The target is a thiol-disulfide isomerase from Leptospira, possibly a single domain of it.

Target sequence: MIVLDFWATWCEPCAKAVPTINEWKHSVSETDFVFRGINTDTTEPLDKIKKDMIRLNMSYPTLLDKDWKMTDFYKVEGIPCVLVFDRSGKIVYRQYGLEKEDLTGLLIRSHVWAKSDLP

Starting nanobody, numbered sequentially: QVQLQESGGGLVQPGGSLRLSCTASESIRSLFMVGWYRQISGKERELVARIYIETGEADYSDSVKGRFTITRDNTKNTVYLQMNSLKRGDTAVYYCNAARLLRGVLYFIWGQGTQVTVSS

A model of the two together, with the target as the first chain:
Amino acid sequence: MIVLDFWATWCEPCAKAVPTINEWKHSVSETDFVFRGINTDTTEPLDKIKKDMIRLNMSYPTLLDKDWKMTDFYKVEGIPCVLVFDRSGKIVYRQYGLEKEDLTGLLIRSHVWAKSDLP
Amino acid sequence: QVQLQESGGGLVQPGGSLRLSCTASESIRSLFMVGWYRQISGKERELVARIYIETGEADYSDSVKGRFTITRDNTKNTVYLQMNSLKRGDTAVYYCNAARLLRGVLYFIWGQGTQVTVSS
Repeated sequence: MIVLDFWATWCEPCAKAVPTINEWKHSVSETDFVFRGINTDTTEPLDKIKKDMIRLNMSYPTLLDKDWKMTDFYKVEGIPCVLVFDRSGKIVYRQYGLEKEDLTGLLIRSHVWAKSDLP
Repeated sequence: QVQLQESGGGLVQPGGSLRLSCTASESIRSLFMVGWYRQISGKERELVARIYIETGEADYSDSVKGRFTITRDNTKNTVYLQMNSLKRGDTAVYYCNAARLLRGVLYFIWGQGTQVTVSS
């Protein structure tokens, strides 16, 4: 399973989602789930983005969507946005905004996804 | 359903000036941020300038600092980009962009773009 977190350095609500995503990542198996940020700032240098990741306490690495190709292709209409993909690359979950109260549902879903996505 | 309409693009000689306008179909007071991005042919889309509507604070890319000024007029629901000392490298399609805050999500809104051509 792949979890993508779409965010930007100017996005204050994205900062509020990070603690919940960190706890989600910590509560699932690294053999079953890979977590990645997708940065949508376009042309920001990597070192500035890494600095902001430290400030936000992001526990997962980020990829750059320099020209918004991923954002447009997956029809991400706003941030923060979480996408979950199965092993075939199919989107099985899409969430705009993420708060602490969402964590229990994500853990239940993650348990089901891990069983369904077996080789 | 906020829509953005750009105007003010065109052909200008090096050293000249243009003012771009971005008018929202609703009050810009409901928007978190309005900005300008540009896409130079064959290159990635890049930030030019943005203004945070509540505070009036603005950010500029290094390539335009000192030459471009972004301003807002809340009464006309319009954001302006004053572009001075234009260079051939400023030739691009300029897109108005906004982010609307709704229930802890910043939703993206894009205009259709306006062409700016700097040529002698």

All structures here are computer models, and every effect on binding is predicted from them rather than measured.

Binding under Ala99Asp is predicted to be severely impaired. In the parent, the best design so far, this CDR3 alanine rests against the target's Trp10, but the variant cannot be placed reliably on the target. A carboxylate probably pays too much to shed its water beside an indole ring.

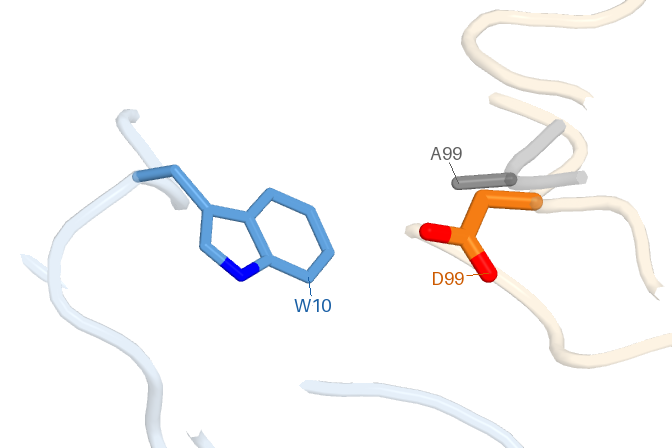
Ala99Asp beside target Trp10, with the old side chain gray, the new one orange and the target's residues blue. Only one of the repeated predictions is pictured each time, with dashes for its possible hydrogen bonds; some don't hold up in repeat predictions, and the text doesn't count them.

The predicted affinity of Phe32Leu/Tyr52Trp/Tyr107Val falls far below the parent's. CDR1 residue 32 shifts from target Glu12 to Trp10, and the larger ring at CDR2 position 52 also settles against Trp10, while the binder's Arg50 loses it. In CDR3, valine only grazes target Glu77, where tyrosine lay against it. Crowding around Trp10 or thinner packing at 107 could be responsible.

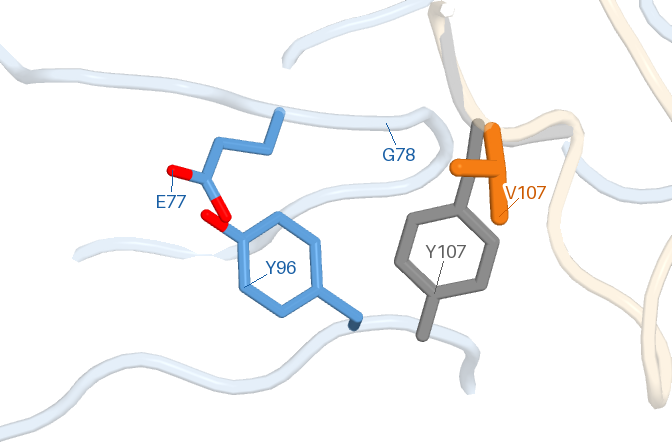
Tyr107Val with target Glu77, Gly78 and Tyr96.

With Arg50Phe/Ala99Ile/Phe108Leu, the complex is likely much looser, and no dependable binding arrangement emerges. All three original residues touch target Trp10. CDR3's Phe108 also reaches target Trp68 and Glu77 through Ile79, and its backbone hydrogen-bonds to that of Glu77. Leucine may fill this broad site poorly, though its effect is not isolated.

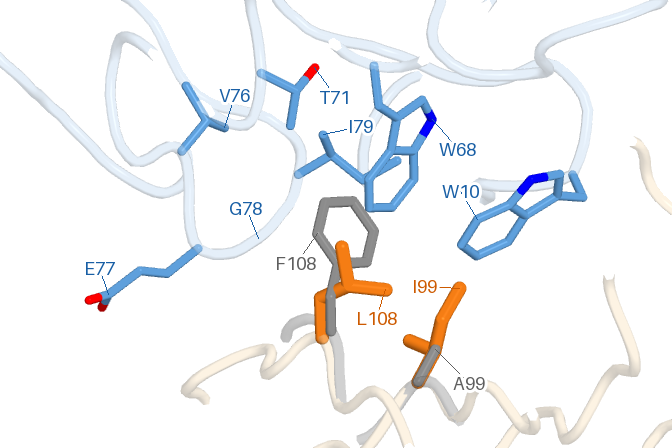
Phe108Leu and Ala99Ile overlaid on the parent's complex, near target Trp10, Trp68 and Glu77 through Ile79.

Met33Ile/Leu101Phe/Phe108Asp seems, in the model, to hurt binding badly, leaving no credible complex. In the parent, CDR1's Met33 lies against target Trp10, and CDR3's Leu101 only brushes Pro13. The likeliest culprit is the aspartate, which puts a charge where a ring sat between two target tryptophans.

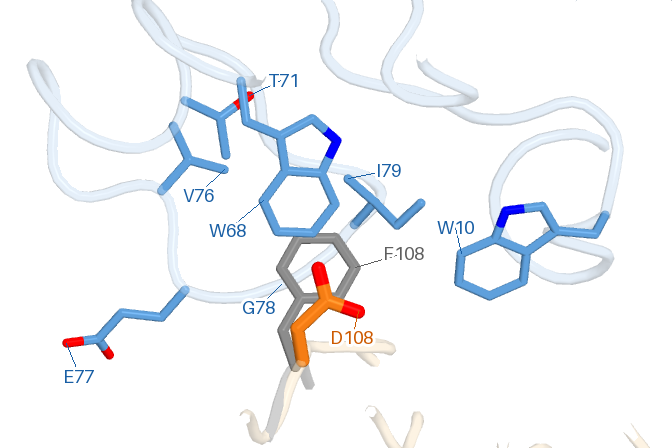
Phe108Asp overlaid on the parent's complex, near target Trp10, Trp68 and Glu77 through Ile79.

Modelled binding under Arg50Ser/Tyr107Trp/Phe108Glu is greatly weakened, again without a reliable placement. Serine removes most of a side chain that reached target Trp10, and tryptophan enlarges the ring beside Glu77. Glutamate at 108 plausibly suits that largely nonpolar site no better than aspartate, but the three edits cannot be separated.

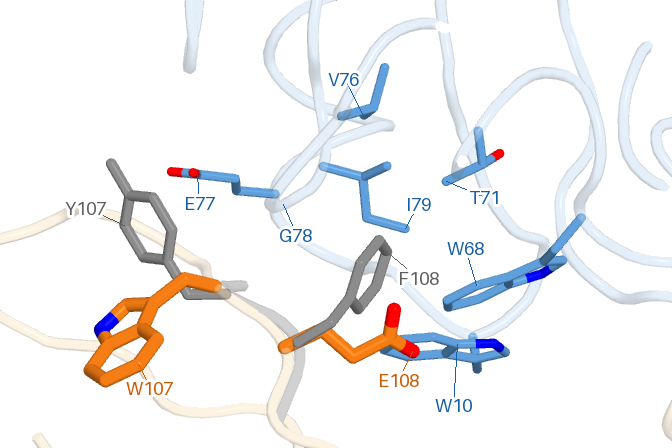
Phe108Glu and Tyr107Trp overlaid on the parent's complex, near target Trp10, Trp68 and Glu77.

The expected affinity of Phe32Tyr/Tyr107Leu/Phe108Trp roughly equals the parent's, and the parent is kept. Trp108 preserves the backbone hydrogen bond and trades target Trp10 for Thr40, Thr71 and Val76. Tyr32 moves from target Glu12 to Trp10, while Leu107 makes only glancing contact with Glu77 and Gly78. Position 108 appears to accept a larger aromatic ring, although gains and losses may be cancelling.

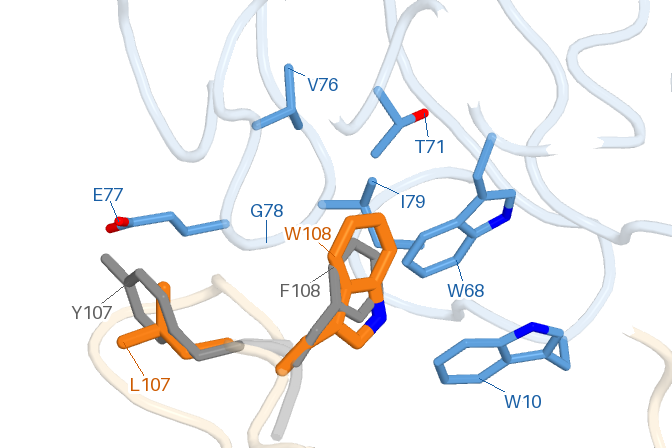
Phe108Trp and Tyr107Leu with target Trp10, Trp68, Thr71 and Val76 through Ile79.

The complex bearing Arg50Asp is likely far looser than the parent's. Arginine leans on target Trp10, whereas aspartate finds no lasting partner. Elsewhere, the binder's Leu106 loses target Pro13, and its framework Glu44 pairs with target Lys69 but also approaches the like-charged Asp67. The charge reversal may be costly because the target's nearby loop already carries Asp41 and Glu44.

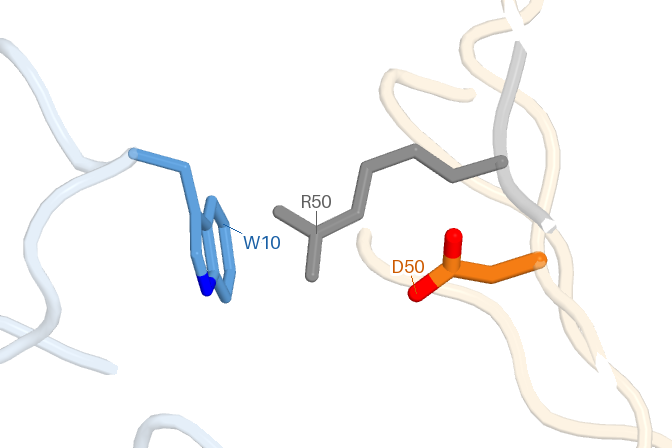
Arg50Asp with target Trp10.

Leu106Val/Phe108Val is computed to hurt binding severely, and the models settle on no convincing complex. The parent's Leu106, in CDR3, covers target Trp10, Cys11 and Pro13 and forms a backbone hydrogen bond with Ile79. Valine could retain the backbone bonds at both positions, but it is probably too short to supply the surrounding packing.

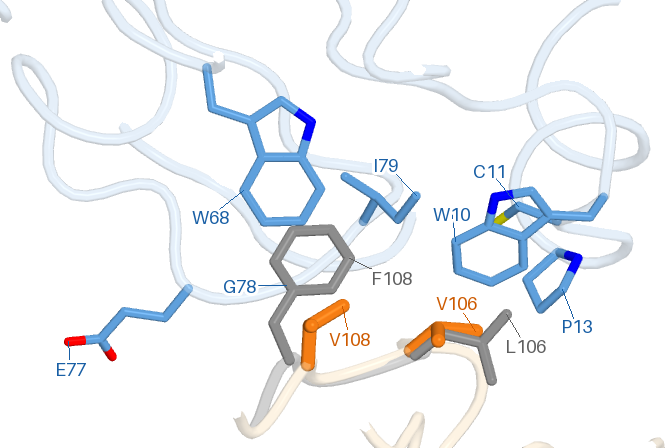
Leu106Val and Phe108Val with target Trp10, Cys11, Pro13, Trp68 and Glu77 through Ile79.

Binding under Phe32Trp/Leu106Phe/Phe108Leu is predicted to be heavily impaired, with no trustworthy placement. The edits enlarge the residues facing target Glu12 and Pro13 and remove the ring facing Trp68. Every variant so far without an aromatic residue at 108 has fared this way, which casts suspicion on Leu108 without proving the case.

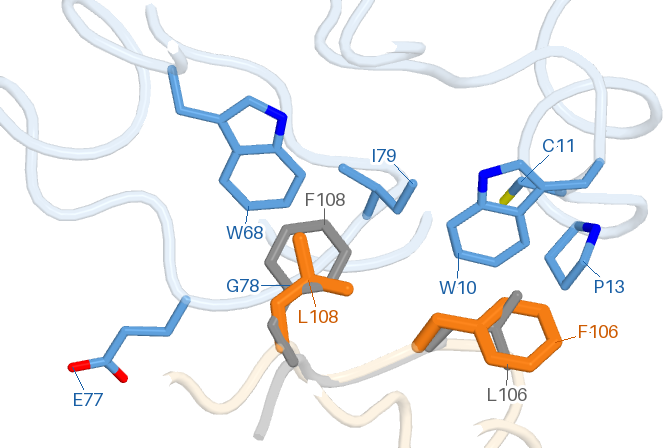
Phe108Leu and Leu106Phe with target Trp10, Cys11, Pro13, Trp68 and Glu77 through Ile79.

The computed affinity of Phe32Leu/Arg50Gly/Leu101Tyr trails the parent's by a wide margin. The original side chains meet target Glu12, Trp10 and, faintly, Pro13, but the variant gives no dependable complex to compare. Glycine strips away a side chain and frees the CDR2 backbone, which is one possible cause.

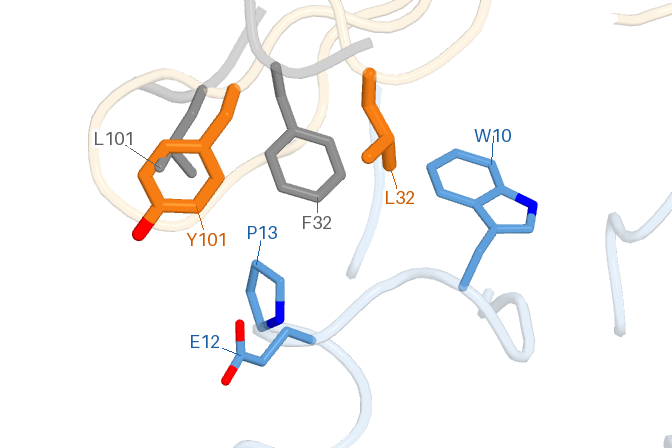
Phe32Leu and Leu101Tyr with target Trp10, Glu12 and Pro13.

With Leu106Phe alone, the complex is likely tighter, and this variant becomes the parent. Phenylalanine keeps leucine's contacts with target Trp10, Cys11 and Pro13, along with the backbone bond to Ile79. The partners are unchanged, so the gain may come from a flat ring covering them more fully. The binder's Phe32 now meets Trp10 as Arg50 and Ala99 ease away, and its Tyr37 reaches target Thr42. A useful edit can thus be hidden by its companions, as this one was in the earlier triple.

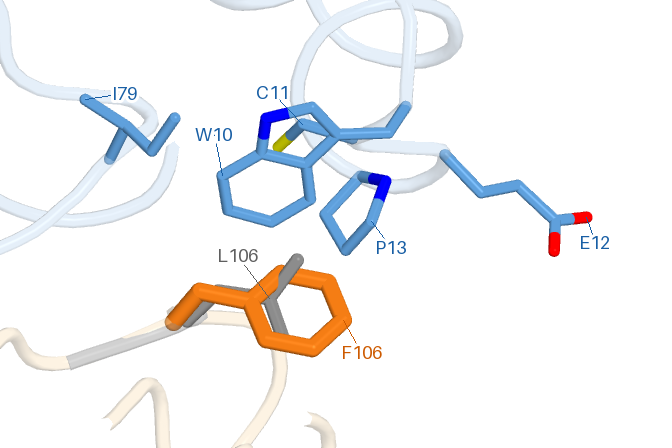
Leu106Phe with target Trp10, Cys11, Glu12, Pro13 and Ile79.

Arg50His/Gly104Glu seems to help modelled binding, and both edits are carried forward. Arg50, by now in a salt bridge with the target's Glu44, gives way to a histidine that lightly touches Thr42 and Thr43. In CDR3, Glu104 lies against target Pro13, which glycine only skimmed. The binder's Leu47 and Asp59 gain contacts with target Thr42 and Thr43, respectively, and its own Glu44 leaves target Asp67. Added packing and less repulsion may outweigh the lost bridge, but neither edit can be credited alone.

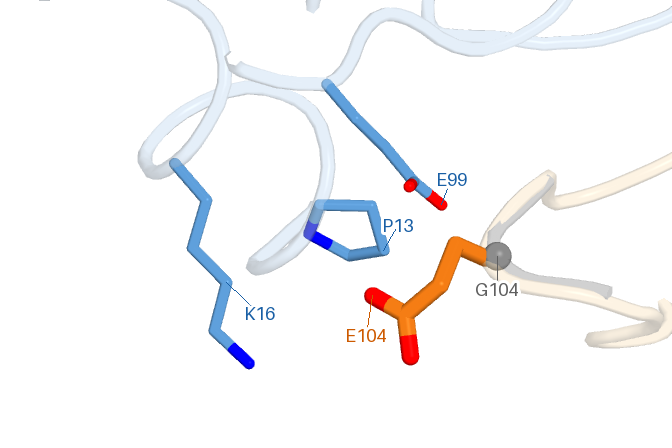
Gly104Glu with target Pro13, Lys16 and Glu99.

Predicted binding under His50Arg/Tyr52Arg/Asp59Tyr is impaired, so the parent stays. Arg50 restores the bridge to target Glu44, but the binder's Glu44 returns to the like-charged Asp67 and its Leu47 slips from target Thr42 to Thr43. Residue 52 remains marginal at Trp10, and CDR2's Tyr59 only brushes Thr43, which aspartate contacted firmly. Regaining a salt bridge evidently need not improve the whole interface.

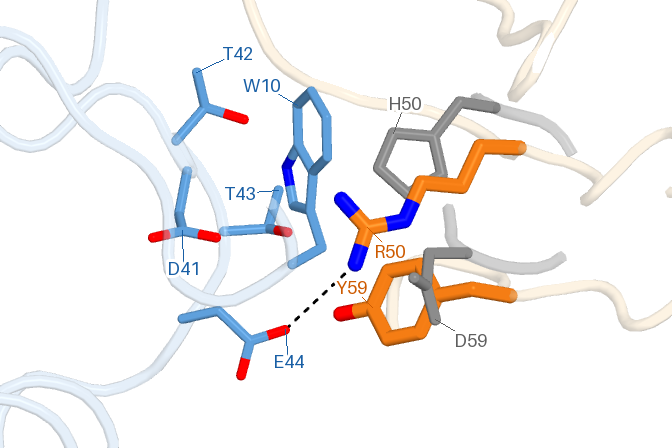
His50Arg and Asp59Tyr with target Trp10 and Asp41 through Glu44.

The expected affinity of Tyr52Phe/Asp59Glu is below the parent's. Phe52 loses tyrosine's faint contact with target Trp10. The longer Glu59 hydrogen-bonds to target Thr43 but also comes close to the target's Glu44, and that repulsion may cost more than the bond returns.

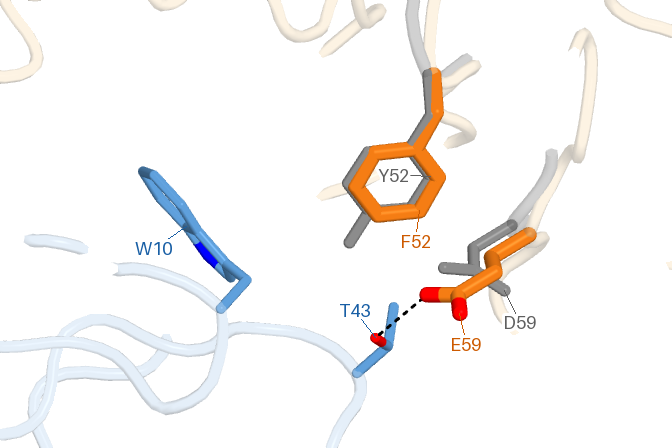
Asp59Glu and Tyr52Phe with target Trp10 and Thr43.

The complex bearing Tyr52Arg/Ala99Ile/Tyr107Trp is likely tighter, making this the new parent. Ile99 presses against target Trp10, and Trp107 against Glu77 and Tyr96, where their predecessors now made only slight contact. Arg52 stays peripheral to Trp10. The binder's Glu44 gains a salt bridge with target Lys69 and Phe108 reaches Thr71, while Met33 loses Trp10 and Leu47 loses Thr42. Fuller CDR3 packing is a reasonable explanation, though no edit is isolated and each has also appeared in a losing combination.

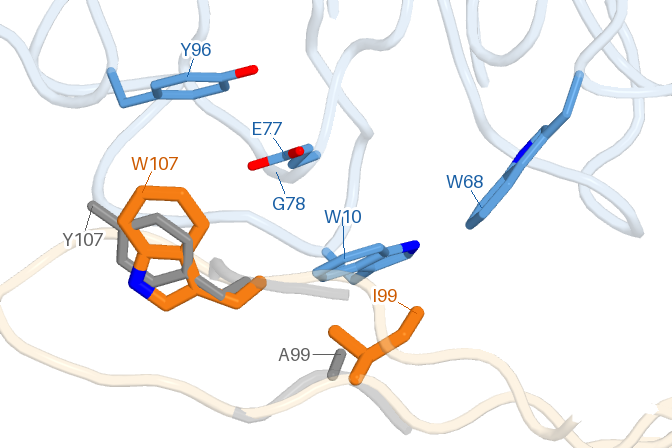
Tyr107Trp and Ala99Ile with target Trp10, Trp68, Glu77, Gly78 and Tyr96.

Phe32Pro/Asn97Asp/Ile99Pro appears to hurt binding in the model and is dropped. Both prolines still touch target Trp10, while CDR3 residue 97 loses its slight contact with Trp68. The binder's His50 gains a hydrogen bond to target Thr42 and Met33 regains Trp10, but the Lys69 bridge and Phe108's contact with Thr71 disappear. Proline's constraints on the backbone may have shifted the loops.

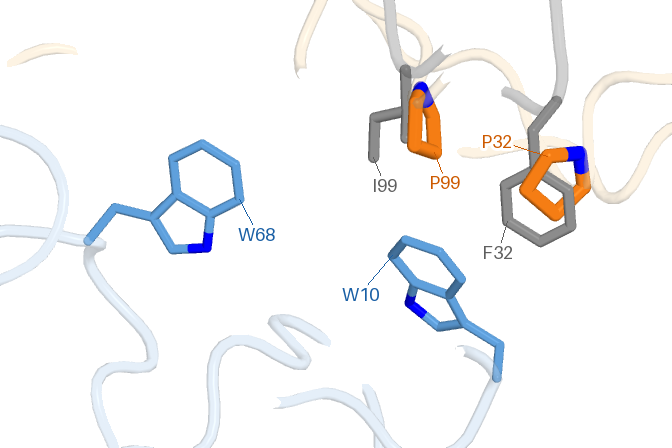
Ile99Pro and Phe32Pro with target Trp10 and Trp68.

The best design is therefore Arg50His/Tyr52Arg/Ala99Ile/Gly104Glu/Leu106Phe/Tyr107Trp, with a confidently modelled interface and predicted binding far better than at the start.

Final sequence: QVQLQESGGGLVQPGGSLRLSCTASESIRSLFMVGWYRQISGKERELVAHIRIETGEADYSDSVKGRFTITRDNTKNTVYLQMNSLKRGDTAVYYCNAIRLLREVFWFIWGQGTQVTVSS

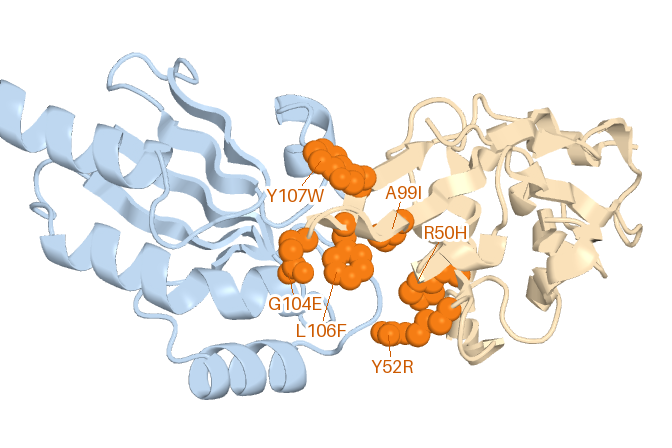
The final complex, with the target pale blue, the binder pale orange and the side chains changed from the start as orange spheres.

For this target, the predictions favor a CDR3 that hydrogen-bonds through its backbone to target Glu77 and Ile79 and surrounds those bonds with aromatic rings. Phenylalanine at binder position 106, covering target Trp10, Cys11 and Pro13, is the only gain shown by a single edit. Position 108 appears to need an aromatic ring against target Trp68 and Glu77 through Ile79. Support from combined edits extends to tryptophan at 107 against target Glu77 and Tyr96, isoleucine at 99 against Trp10, glutamate at 104 against Pro13, and histidine at 50 near Thr43.

The best model also retains the binder's Phe32 on target Trp10, Val105 on Gly78 and Tyr96, and Trp110 on Trp68. Its framework Glu44 and Arg45 form salt bridges with target Lys69 and Asp72.

The predictions argue most directly against aspartate at binder positions 50 and 99. Less certainly, they disfavor aliphatic or acidic residues at 108, longer replacements for Asp59, and prolines at 32 and 99.